# An antibody Fv against a Chloroflexota ATPase-domain protein

A small serine on one of the target's helices lay beneath a cluster of aromatic and aliphatic side chains from the antibody's heavy chain. Beside it, the light chain met a strand bearing acidic residues. The target was a histidine kinase/HSP90-like ATPase domain-containing protein from Chloroflexota, possibly just one domain of it. All structures and binding changes described here were computed, and none was measured in a laboratory.

Target sequence: MSDVIELRVPPKLEHQSVARAAIGVIAGGLSFNYDEIIQLRVAVSEAFEIMLRRVERTSPESAPTEVIIRFKTDTDSIEVLIPGWPSIAGYVASEEEAESQALLESLMDEIMLDGGNEGEPVVRMLKRKEALDD

Starting Fv: VH: EVQLQQSGAELVRAGSSVKMSCKASGYKFTIGPVNWVKQRPGQGLEWIGYIFPPLNLKKYNEKFKGKTTLTVDKSSSTAYMQLRSLTSEDSAVYFCARPEGSTPHSPFAYWGQGTTLTVSS VL: DISMTQGTSSLSARLGDRVTISCRASQDIYNRLNWYQQKPDGTVSLLIYYASNLQSGVPSRFSGSGSGTDYSLTISTLEQEDIATYFCQQSKTRPRTFGGGTKLEIK

The predicted pose of the binder on its target:
Amino acid sequence: MSDVIELRVPPKLEHQSVARAAIGVIAGGLSFNYDEIIQLRVAVSEAFEIMLRRVERTSPESAPTEVIIRFKTDTDSIEVLIPGWPSIAGYVASEEEAESQALLESLMDEIMLDGGNEGEPVVRMLKRKEALDD
Amino acid sequence: EVQLQQSGAELVRAGSSVKMSCKASGYKFTIGPVNWVKQRPGQGLEWIGYIFPPLNLKKYNEKFKGKTTLTVDKSSSTAYMQLRSLTSEDSAVYFCARPEGSTPHSPFAYWGQGTTLTVSS
Amino acid sequence: DISMTQGTSSLSARLGDRVTISCRASQDIYNRLNWYQQKPDGTVSLLIYYASNLQSGVPSRFSGSGSGTDYSLTISTLEQEDIATYFCQQSKTRPRTFGGGTKLEIK
Repeated sequence: MSDVIELRVPPKLEHQSVARAAIGVIAGGLSFNYDEIIQLRVAVSEAFEIMLRRVERTSPESAPTEVIIRFKTDTDSIEVLIPGWPSIAGYVASEEEAESQALLESLMDEIMLDGGNEGEPVVRMLKRKEALDD
Repeated sequence: EVQLQQSGAELVRAGSSVKMSCKASGYKFTIGPVNWVKQRPGQGLEWIGYIFPPLNLKKYNEKFKGKTTLTVDKSSSTAYMQLRSLTSEDSAVYFCARPEGSTPHSPFAYWGQGTTLTVSS
Repeated sequence: DISMTQGTSSLSARLGDRVTISCRASQDIYNRLNWYQQKPDGTVSLLIYYASNLQSGVPSRFSGSGSGTDYSLTISTLEQEDIATYFCQQSKTRPRTFGGGTKLEIK
């Protein structure tokens, strides 16, 4: 059975640590190993920063006042999703986001950093537990 | 211009090890991972794994764990692949390849010319 | 692992022909499908990414299409320089996996 856990936070850097703590506890409960937990925490922190940059580039009258970070868990995997908002459509990644994309792609088994149409994610990423011979 | 220059062909004995290189130029070495791909005659392409230079982070295809060690020297923009306990099954052309950072889902935009490894008994 | 199947390992066509090479994934890959060309000298280059996007510098006679599990590479008018082996690759998930290749020859 899968669980869904959502954080709803204002898009402020001070709340990044809440998201990072959440993924650490969730991954620990699913017996991810130490390196995997560190990688998940780094990935969630980086995803939070991508979200913040995209909020900053949204006009103030259209910017979201709260964002959701959704964790969907399975026995062997965690999916992290940050839903988009209407005014983000067609967003073009900066040089800083290209480095963030490379980092996330190196840490995660699946990654999507699309421009975010209404109802589509700003970030979707998935990590599976590695085989036992770690 | 982006280039990946690989080391020359190798002829080695079964049971030994070999280390081959992939030198990058014409782009920022730290932006993306360096991937390695194996091609045996008649067997298409297999992804071996990658190394991500900023974190020295390595990920291997399960088929190649134990066979392969990936390393990087950031000061020379060079990635290395070592193969151990060589057998005739390791005879192949080996490519390094890497994405262009902003391209979605990281297709391998740049490829080295390949290094031919021949393992003799 | 997602397996990738190219149904034809070898294909012969005449100059000027329209050629289509197919690729099937074992599960939905959400257009995370890339096409590579390997010339007879062994040189590999990217042709198409994200199922249908043409890589910079690739002639417009190349196109990609498909969705879900079924994808195609089309060469609208075959030229001599298109003699090569063509590989599809999924980039949805790790490990990255390739089709077996389709060797294209001029008859």

Numbering runs sequentially along each chain. Antibody residues are marked heavy or light, and unmarked residues belong to the target. Each trial was compared with the reference, the best design up to that point.

## The helix face and the light CDR3 loop

The first trial changed heavy leucine 57 to valine, heavy proline 99 to lysine and light threonine 93 to serine. The leucine had rested on Ser106 and Leu107, the proline had no stable contact, and the threonine had hydrogen-bonded to Glu110 and Arg128. Once these replacements were in the sequence, predicted affinity was far lower. No reliable complex emerged, so there were no new contacts to explain the loss, and the starting design remained the reference.

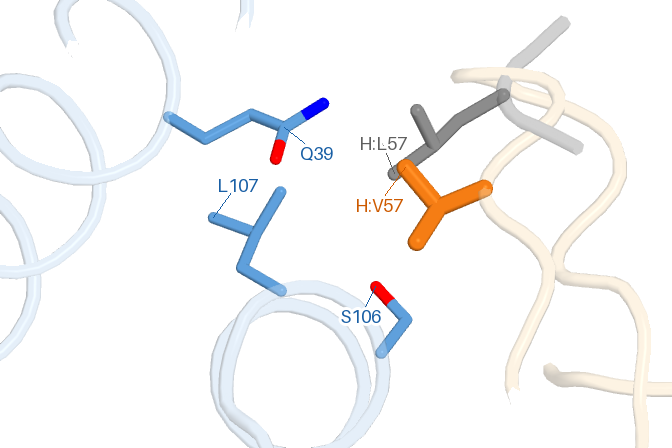
Heavy leucine 57 to valine near Gln39, Ser106 and Leu107, with the old side chain gray, the new one orange and target residues blue. These views use one predicted model apiece and draw its polar contacts as dashes; the description keeps to bonds found in a majority of the models.

The second trial combined heavy leucine 57 to valine with heavy proline 33 to aspartate and light arginine 94 to lysine. The proline had made no lasting contact. The arginine had bonded to the Met108 backbone, Asp109 and Arg128, but lay near the like charge of Lys127. What happened to modelled binding was that it went up, and this design became the reference. Heavy Asp33 settled against Ser106, while heavy Val57 only grazed the target. Light Lys94 kept the backbone bonds and added one to the Glu105 backbone, and heavy Lys59 took over the salt bridge with Asp109. Relief of the repulsion from Lys127 may have helped, although no replacement was tested alone.

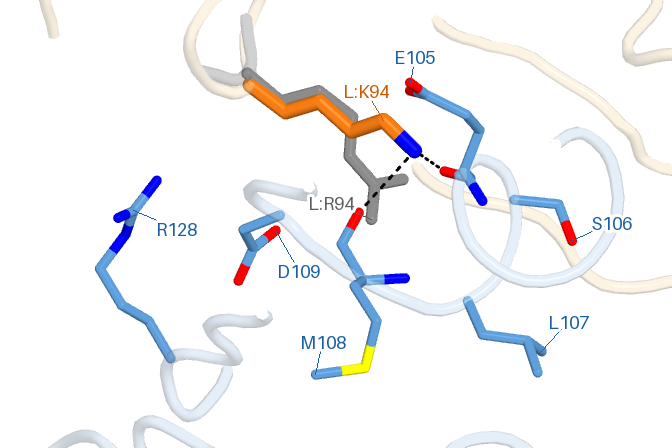
Light arginine 94 to lysine, with target residues Glu105 through Asp109 and Arg128.

Next came heavy valine 57 to histidine and light threonine 93 to tyrosine. The valine had brushed Gln39, Ser106 and Leu107, and the threonine still engaged Glu110 and Arg128. As a result of the pair, much predicted affinity was lost, and both were dropped. The Fv found no dependable placement. Either ring might have been too bulky for its position.

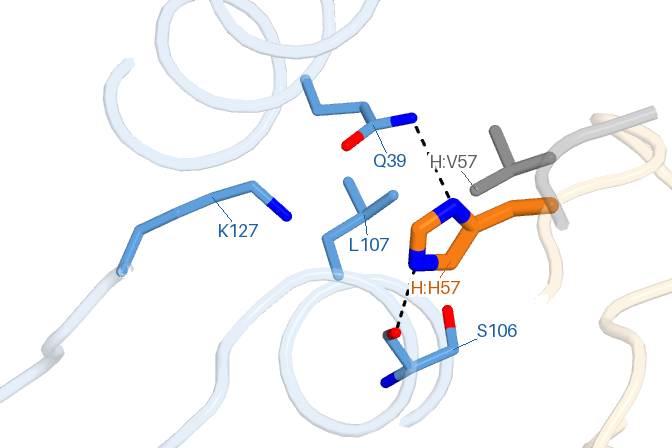
Heavy valine 57 to histidine, with Gln39, Ser106, Leu107 and Lys127.

## Side chains facing the target's acids

The fourth trial changed heavy lysine 59 to asparagine and light arginine 32 to phenylalanine. The lysine had formed salt bridges with Asp109 and Glu130, while the arginine had paired with Asp114 and leaned on Met112. With both in the sequence, computed affinity was much lower, and the reference stood. The binding geometry became uncertain, plausibly because neutral side chains could not complement so acidic a surface.

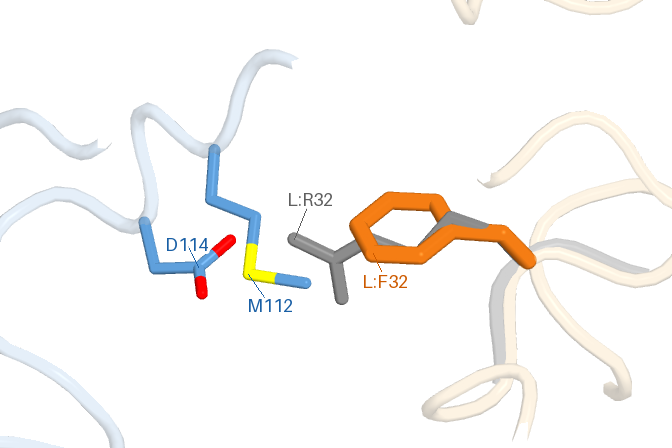
Light arginine 32 to phenylalanine beside Met112 and Asp114, with the variant superimposed on the earlier design's pose.

Light tyrosine 30 to arginine was then tried with light arginine 96 to glutamate. The tyrosine had lain against Met112, and the arginine had been paired with Glu105. What happened to predicted binding was a steep fall, so neither was kept. Light Arg30 left the methionine for a salt bridge with Glu120, and light Glu96 held no stable contact. The new ion pair probably could not repay the lost packing and the charge reversal opposite Glu105.

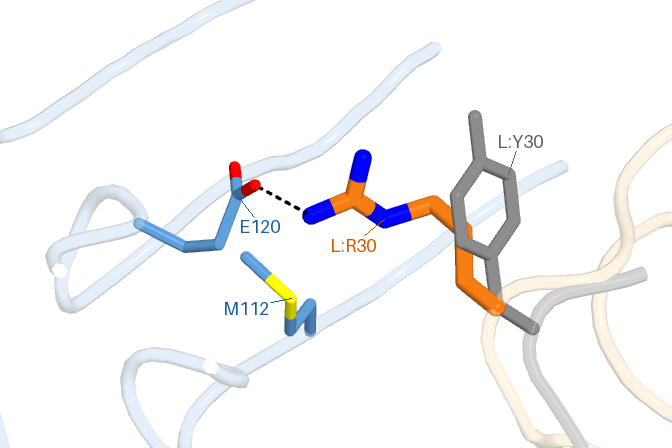
Light tyrosine 30 to arginine, with Met112 and Glu120.

The sixth trial changed heavy proline 99 to lysine and heavy histidine 105 to asparagine. The proline had still lacked a partner, and the histidine had only skimmed Gln101, Glu105 and Asp114. As a result, predicted affinity was gained, and both replacements entered the reference. Heavy Lys99 formed a salt bridge with Glu105. Heavy Asn105 bonded to that glutamate through its own backbone and also reached the Ile111 backbone. Heavy Ser106 lost its bond to Glu105, but heavy Ser102 came to rest on Ala98, and heavy Pro104 on Gln101 and Ile111. Better charge pairing and a more closely seated heavy CDR3 loop were the likely causes.

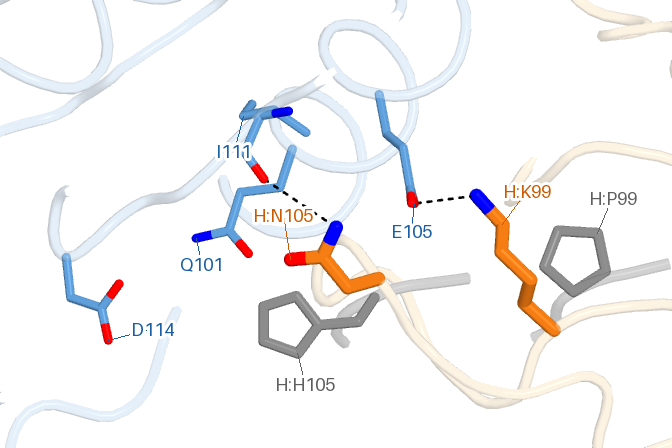
Heavy histidine 105 to asparagine and heavy proline 99 to lysine, with Gln101, Glu105, Ile111 and Asp114.

## The heavy CDR2 loop against the helix

The seventh trial made heavy leucine 55 to phenylalanine and heavy asparagine 105 to valine. The leucine had touched Leu103, and the asparagine had bonded to Glu105 and Ile111. Once these were in place, predicted affinity was essentially unchanged, and the reference was retained. Heavy Phe55 spread across Val42, Leu103 and Leu107, and its backbone bonded to Gln39. Heavy Val105 made little contact, however, and packing on Ala98 and Ala102 disappeared. Gains and losses may have cancelled.

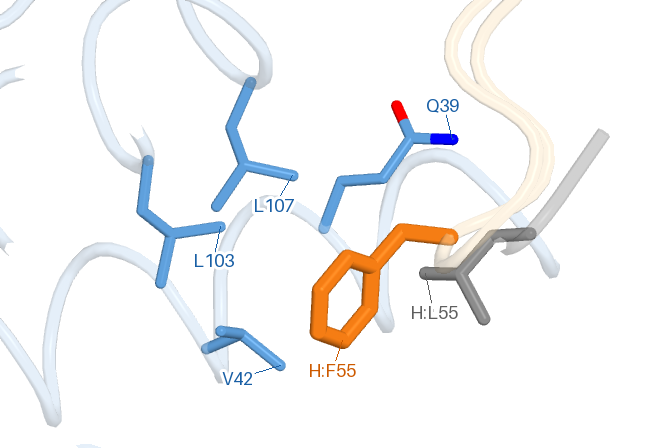
Heavy leucine 55 to phenylalanine among Gln39, Val42, Leu103 and Leu107, with the old binder superimposed on the new pose.

Heavy aspartate 33 to tyrosine followed, together with heavy phenylalanine 52 to methionine and light threonine 93 to asparagine. The aspartate had lightly touched Ser106, the phenylalanine had covered Ala102, Leu103 and Ser106, and the threonine had bonded to Glu110 and Arg128. Modelled binding went down sharply, and the set was discarded. No trustworthy pose remained. Crowding at heavy position 33 and loss of the flat ring at heavy position 52 were both possible causes.

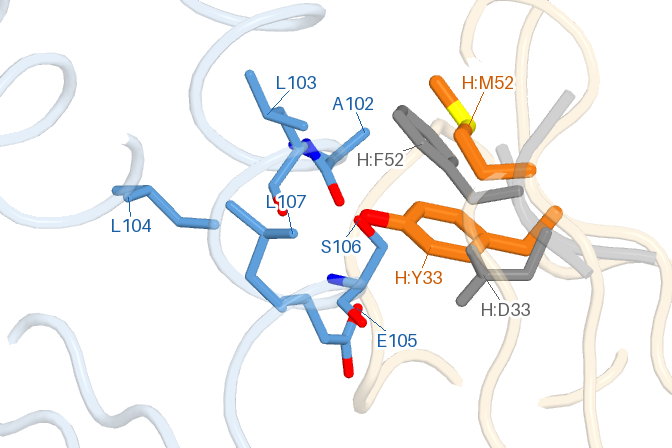
Heavy phenylalanine 52 to methionine and heavy aspartate 33 to tyrosine along Ala102 through Leu107, with the variant superimposed on the earlier design's pose.

The ninth trial changed heavy aspartate 33 to leucine, heavy phenylalanine 52 to leucine and heavy lysine 59 to histidine. The first two had met the helix around Ser106, and the lysine had paired with Asp109. As a result, a great deal of computed affinity was lost, and the reference stayed. Heavy Leu33 pressed against Glu105, heavy Leu52 reached Ala102 and Leu103 but not Ser106, and heavy His59 had no steady partner. Thinner coverage of the helix and the missing salt bridge probably both counted.

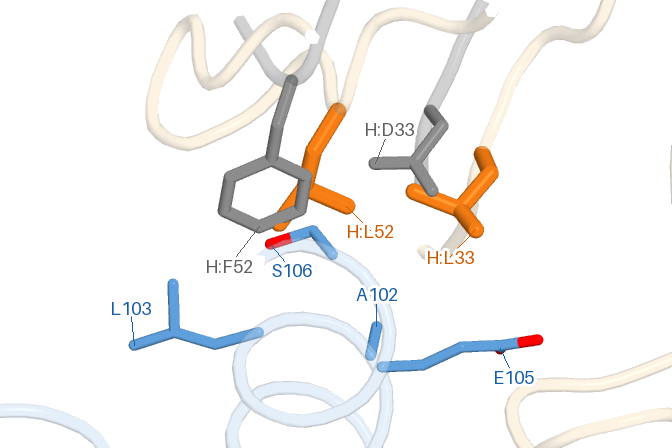
Heavy phenylalanine 52 to leucine and heavy aspartate 33 to leucine, with Ala102, Leu103, Glu105 and Ser106.

## Around Glu110 and Ser106

The tenth trial changed light lysine 92 to phenylalanine and light threonine 93 to serine. The lysine had formed a salt bridge with Glu110, and the threonine had bonded to Glu110 and Arg128. Once both were in the sequence, predicted affinity was higher, and the design became the reference. Light Phe92 lay across Glu110 and Met112, while light Ser93 preserved the threonine's contacts. A ring covering the methionine may have been worth more than the ion pair. Every replacement from the first trial had now appeared in an improved design, suggesting that their effects depended on context.

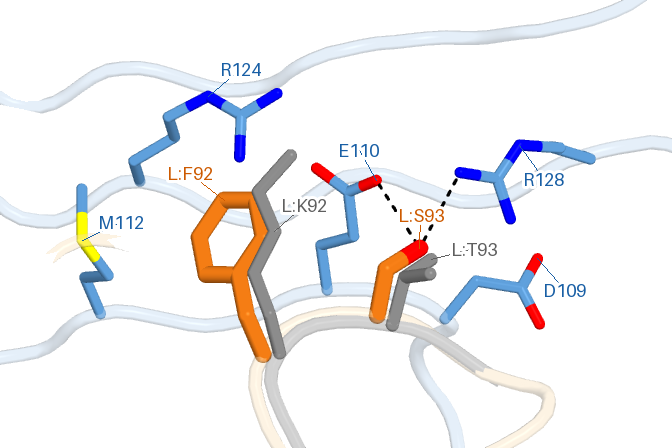
Light lysine 92 to phenylalanine and light threonine 93 to serine, with Asp109, Glu110, Met112, Arg124 and Arg128.

Next were heavy tyrosine 50 to aspartate, heavy leucine 55 to serine and light aspartate 28 to asparagine. The tyrosine had rested on Ser106 and bonded to its backbone, the leucine had touched Leu103, and the aspartate had grazed Asn117. What happened to predicted binding was that it roughly stayed put, as did the reference. Heavy Asp50 and light Asn28 had no stable contacts, heavy Ser55 made only slight ones, and light Lys94 lost its bond to Met108. The contacts did not explain why these losses cost so little.

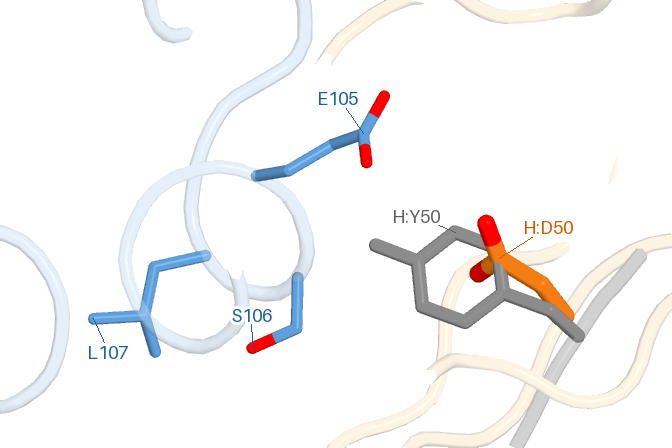
Heavy tyrosine 50 to aspartate, with Glu105, Ser106 and Leu107.

The twelfth trial paired heavy tyrosine 50 to proline with light serine 93 to asparagine. The tyrosine had engaged Ser106, and the serine Glu110 and Arg128. As a result, modelled affinity was lost, and neither was adopted. Light Asn93 retained the serine's contacts, whereas heavy Pro50 made no lasting one. Since aspartate had given up the same contact at little apparent cost, backbone strain from proline or a poorer fit of asparagine seemed likelier causes.

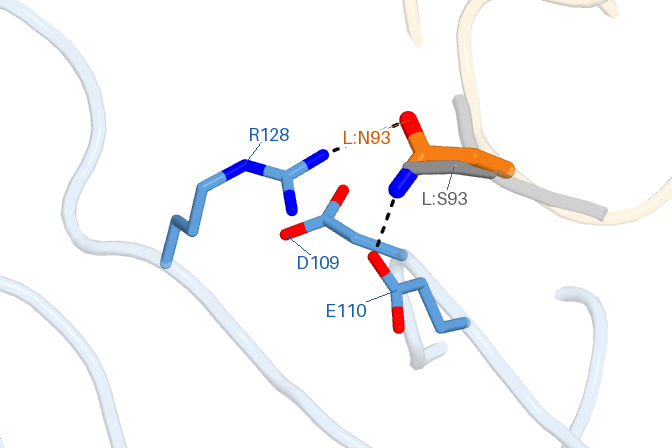
Light serine 93 to asparagine, with Asp109, Glu110 and Arg128.

## The target's backbone and the Met112 surface

Heavy phenylalanine 52 to valine was then combined with light lysine 94 to valine. The ring had covered Ala102, Leu103 and Ser106. The lysine's side chain had bonded to the backbone at Glu105 and Met108, and its main chain to Asp109 and Arg128. With these replacements in place, predicted affinity was far lower, and the reference was kept. Heavy Val52 scarcely reached Ser106, and light Val94 kept the main-chain bonds but lost the others. Valine was probably too short for either role.

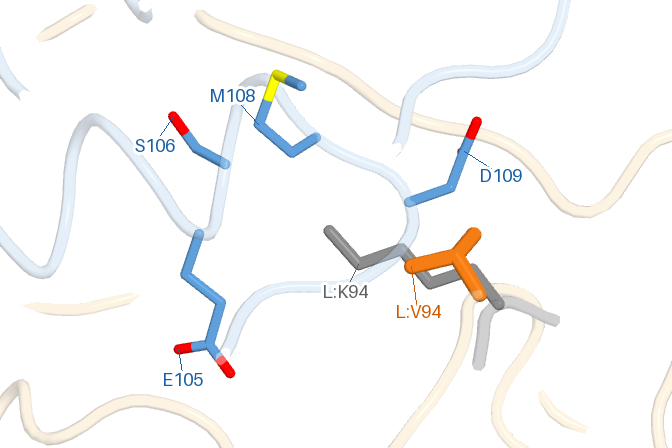
Light lysine 94 to valine, with Glu105, Ser106, Met108 and Asp109.

The fourteenth trial changed heavy serine 102 to proline, light phenylalanine 92 to leucine and light lysine 94 to isoleucine. The serine had touched Ala98, the phenylalanine Glu110 and Met112, and the lysine the backbone at Glu105 and Met108. Computed binding went down heavily, and all were rejected. Heavy Pro102 and light Leu92 kept their predecessors' partners, but light Ile94, like valine, had no side-chain donor for the target's carbonyls. That shared deficit pointed to light position 94, though both variants also lost heavy-chain contacts with Glu95 and Leu107.

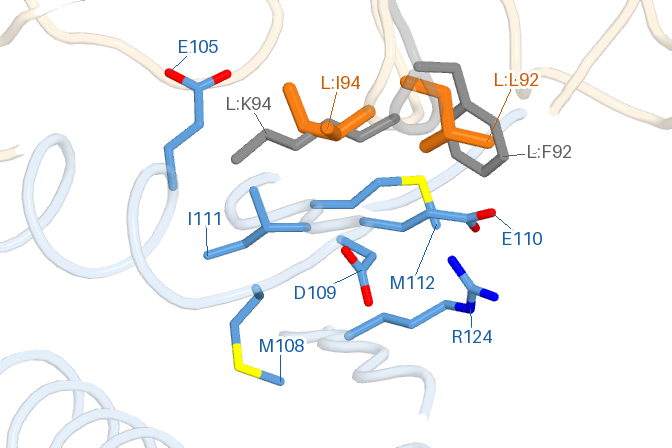
Light lysine 94 to isoleucine and light phenylalanine 92 to leucine, with Glu105, Met108 through Met112, and Arg124.

Heavy tyrosine 50 to isoleucine came next, with light phenylalanine 92 to arginine. The tyrosine had met Ser106, and the phenylalanine had spanned Glu110 and Met112. As a result, predicted affinity was lost, leaving the reference in place. Heavy Ile50 made no stable contact. Light Arg92 kept the packing and restored a salt bridge with Glu110, but sat close to Arg124, while heavy Lys59 approached Lys127. Repulsion between like charges may have outweighed the new pairing.

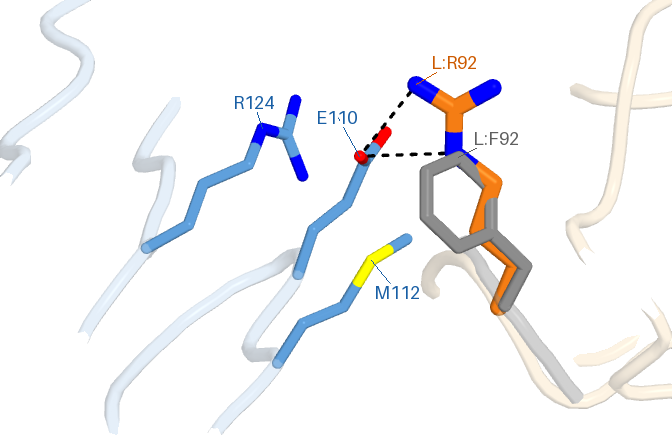
Light phenylalanine 92 to arginine, with Glu110, Met112 and Arg124.

The sixteenth trial changed heavy proline 104 to glutamate and light tyrosine 30 to aspartate. The proline had nestled among Gln101, Glu105, Ile111 and Leu113, and the tyrosine had lain on Met112. Once the two acids were in the sequence, modelled affinity was much lower, and they were not retained. Light Asp30 still touched Met112, but heavy Glu104 kept only Leu113. Carboxylates probably suited neither the nonpolar patches nor the acidic surroundings.

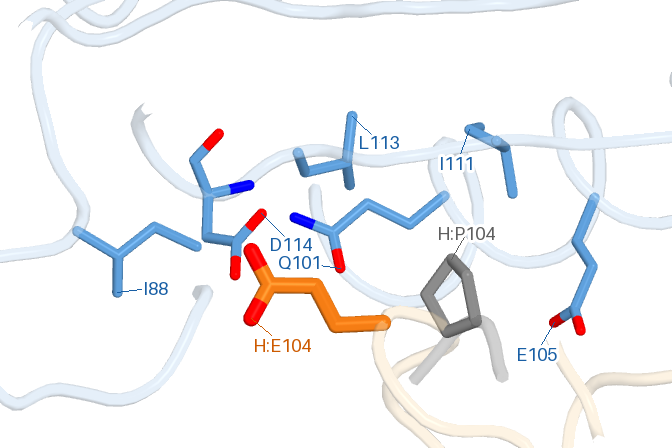
Heavy proline 104 to glutamate, with Ile88, Gln101, Glu105, Ile111, Leu113 and Asp114.

## The interface as a whole

The best design came from the tenth trial. It carried heavy Asp33, Val57, Lys99 and Asn105, and light Phe92, Ser93 and Lys94. It was predicted to bind far better than the starting Fv, with a confidently modelled interface.

Final Fv: VH: EVQLQQSGAELVRAGSSVKMSCKASGYKFTIGDVNWVKQRPGQGLEWIGYIFPPLNVKKYNEKFKGKTTLTVDKSSSTAYMQLRSLTSEDSAVYFCARKEGSTPNSPFAYWGQGTTLTVSS VL: DISMTQGTSSLSARLGDRVTISCRASQDIYNRLNWYQQKPDGTVSLLIYYASNLQSGVPSRFSGSGSGTDYSLTISTLEQEDIATYFCQQSFSKPRTFGGGTKLEIK

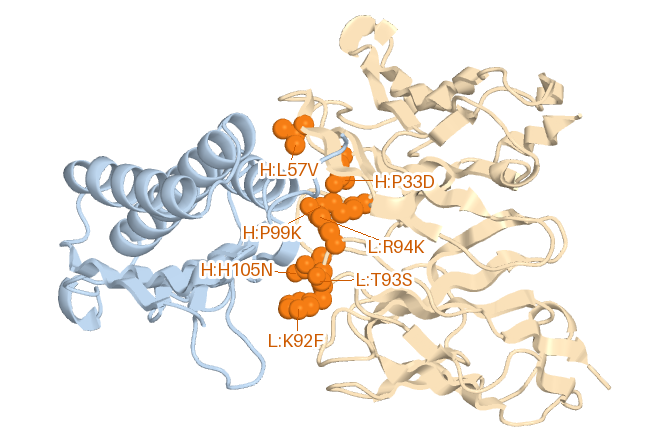
The whole final complex, with the target pale blue, the binder pale orange and side chains that differ from the start as orange spheres.

Because replacements always came in groups, preferences at single positions remained inferences. The predictions favored positive charge opposite the target's acids: heavy Lys99 and light Arg96 at Glu105, and heavy Lys59 at Asp109 and Glu130. They also favored a long hydrogen-bond donor at light position 94 to reach the backbone carbonyls, and a small hydroxyl side chain at light position 93 for Glu110 and Arg128.

For packing, they favored heavy Phe52 over Ala102, Leu103 and Ser106, heavy Pro104 against Ile111 and Leu113, and light Tyr30 and Phe92 with Arg32 around Met112. Heavy position 55 appeared tolerant, and the evidence at heavy position 50 was mixed. The predictions argued against removing the positive charges facing Glu105 or Asp109, placing acids at light positions 30 and 96 or heavy position 104, bringing a cation near Arg124, and putting aliphatic side chains at heavy position 52 or light position 94.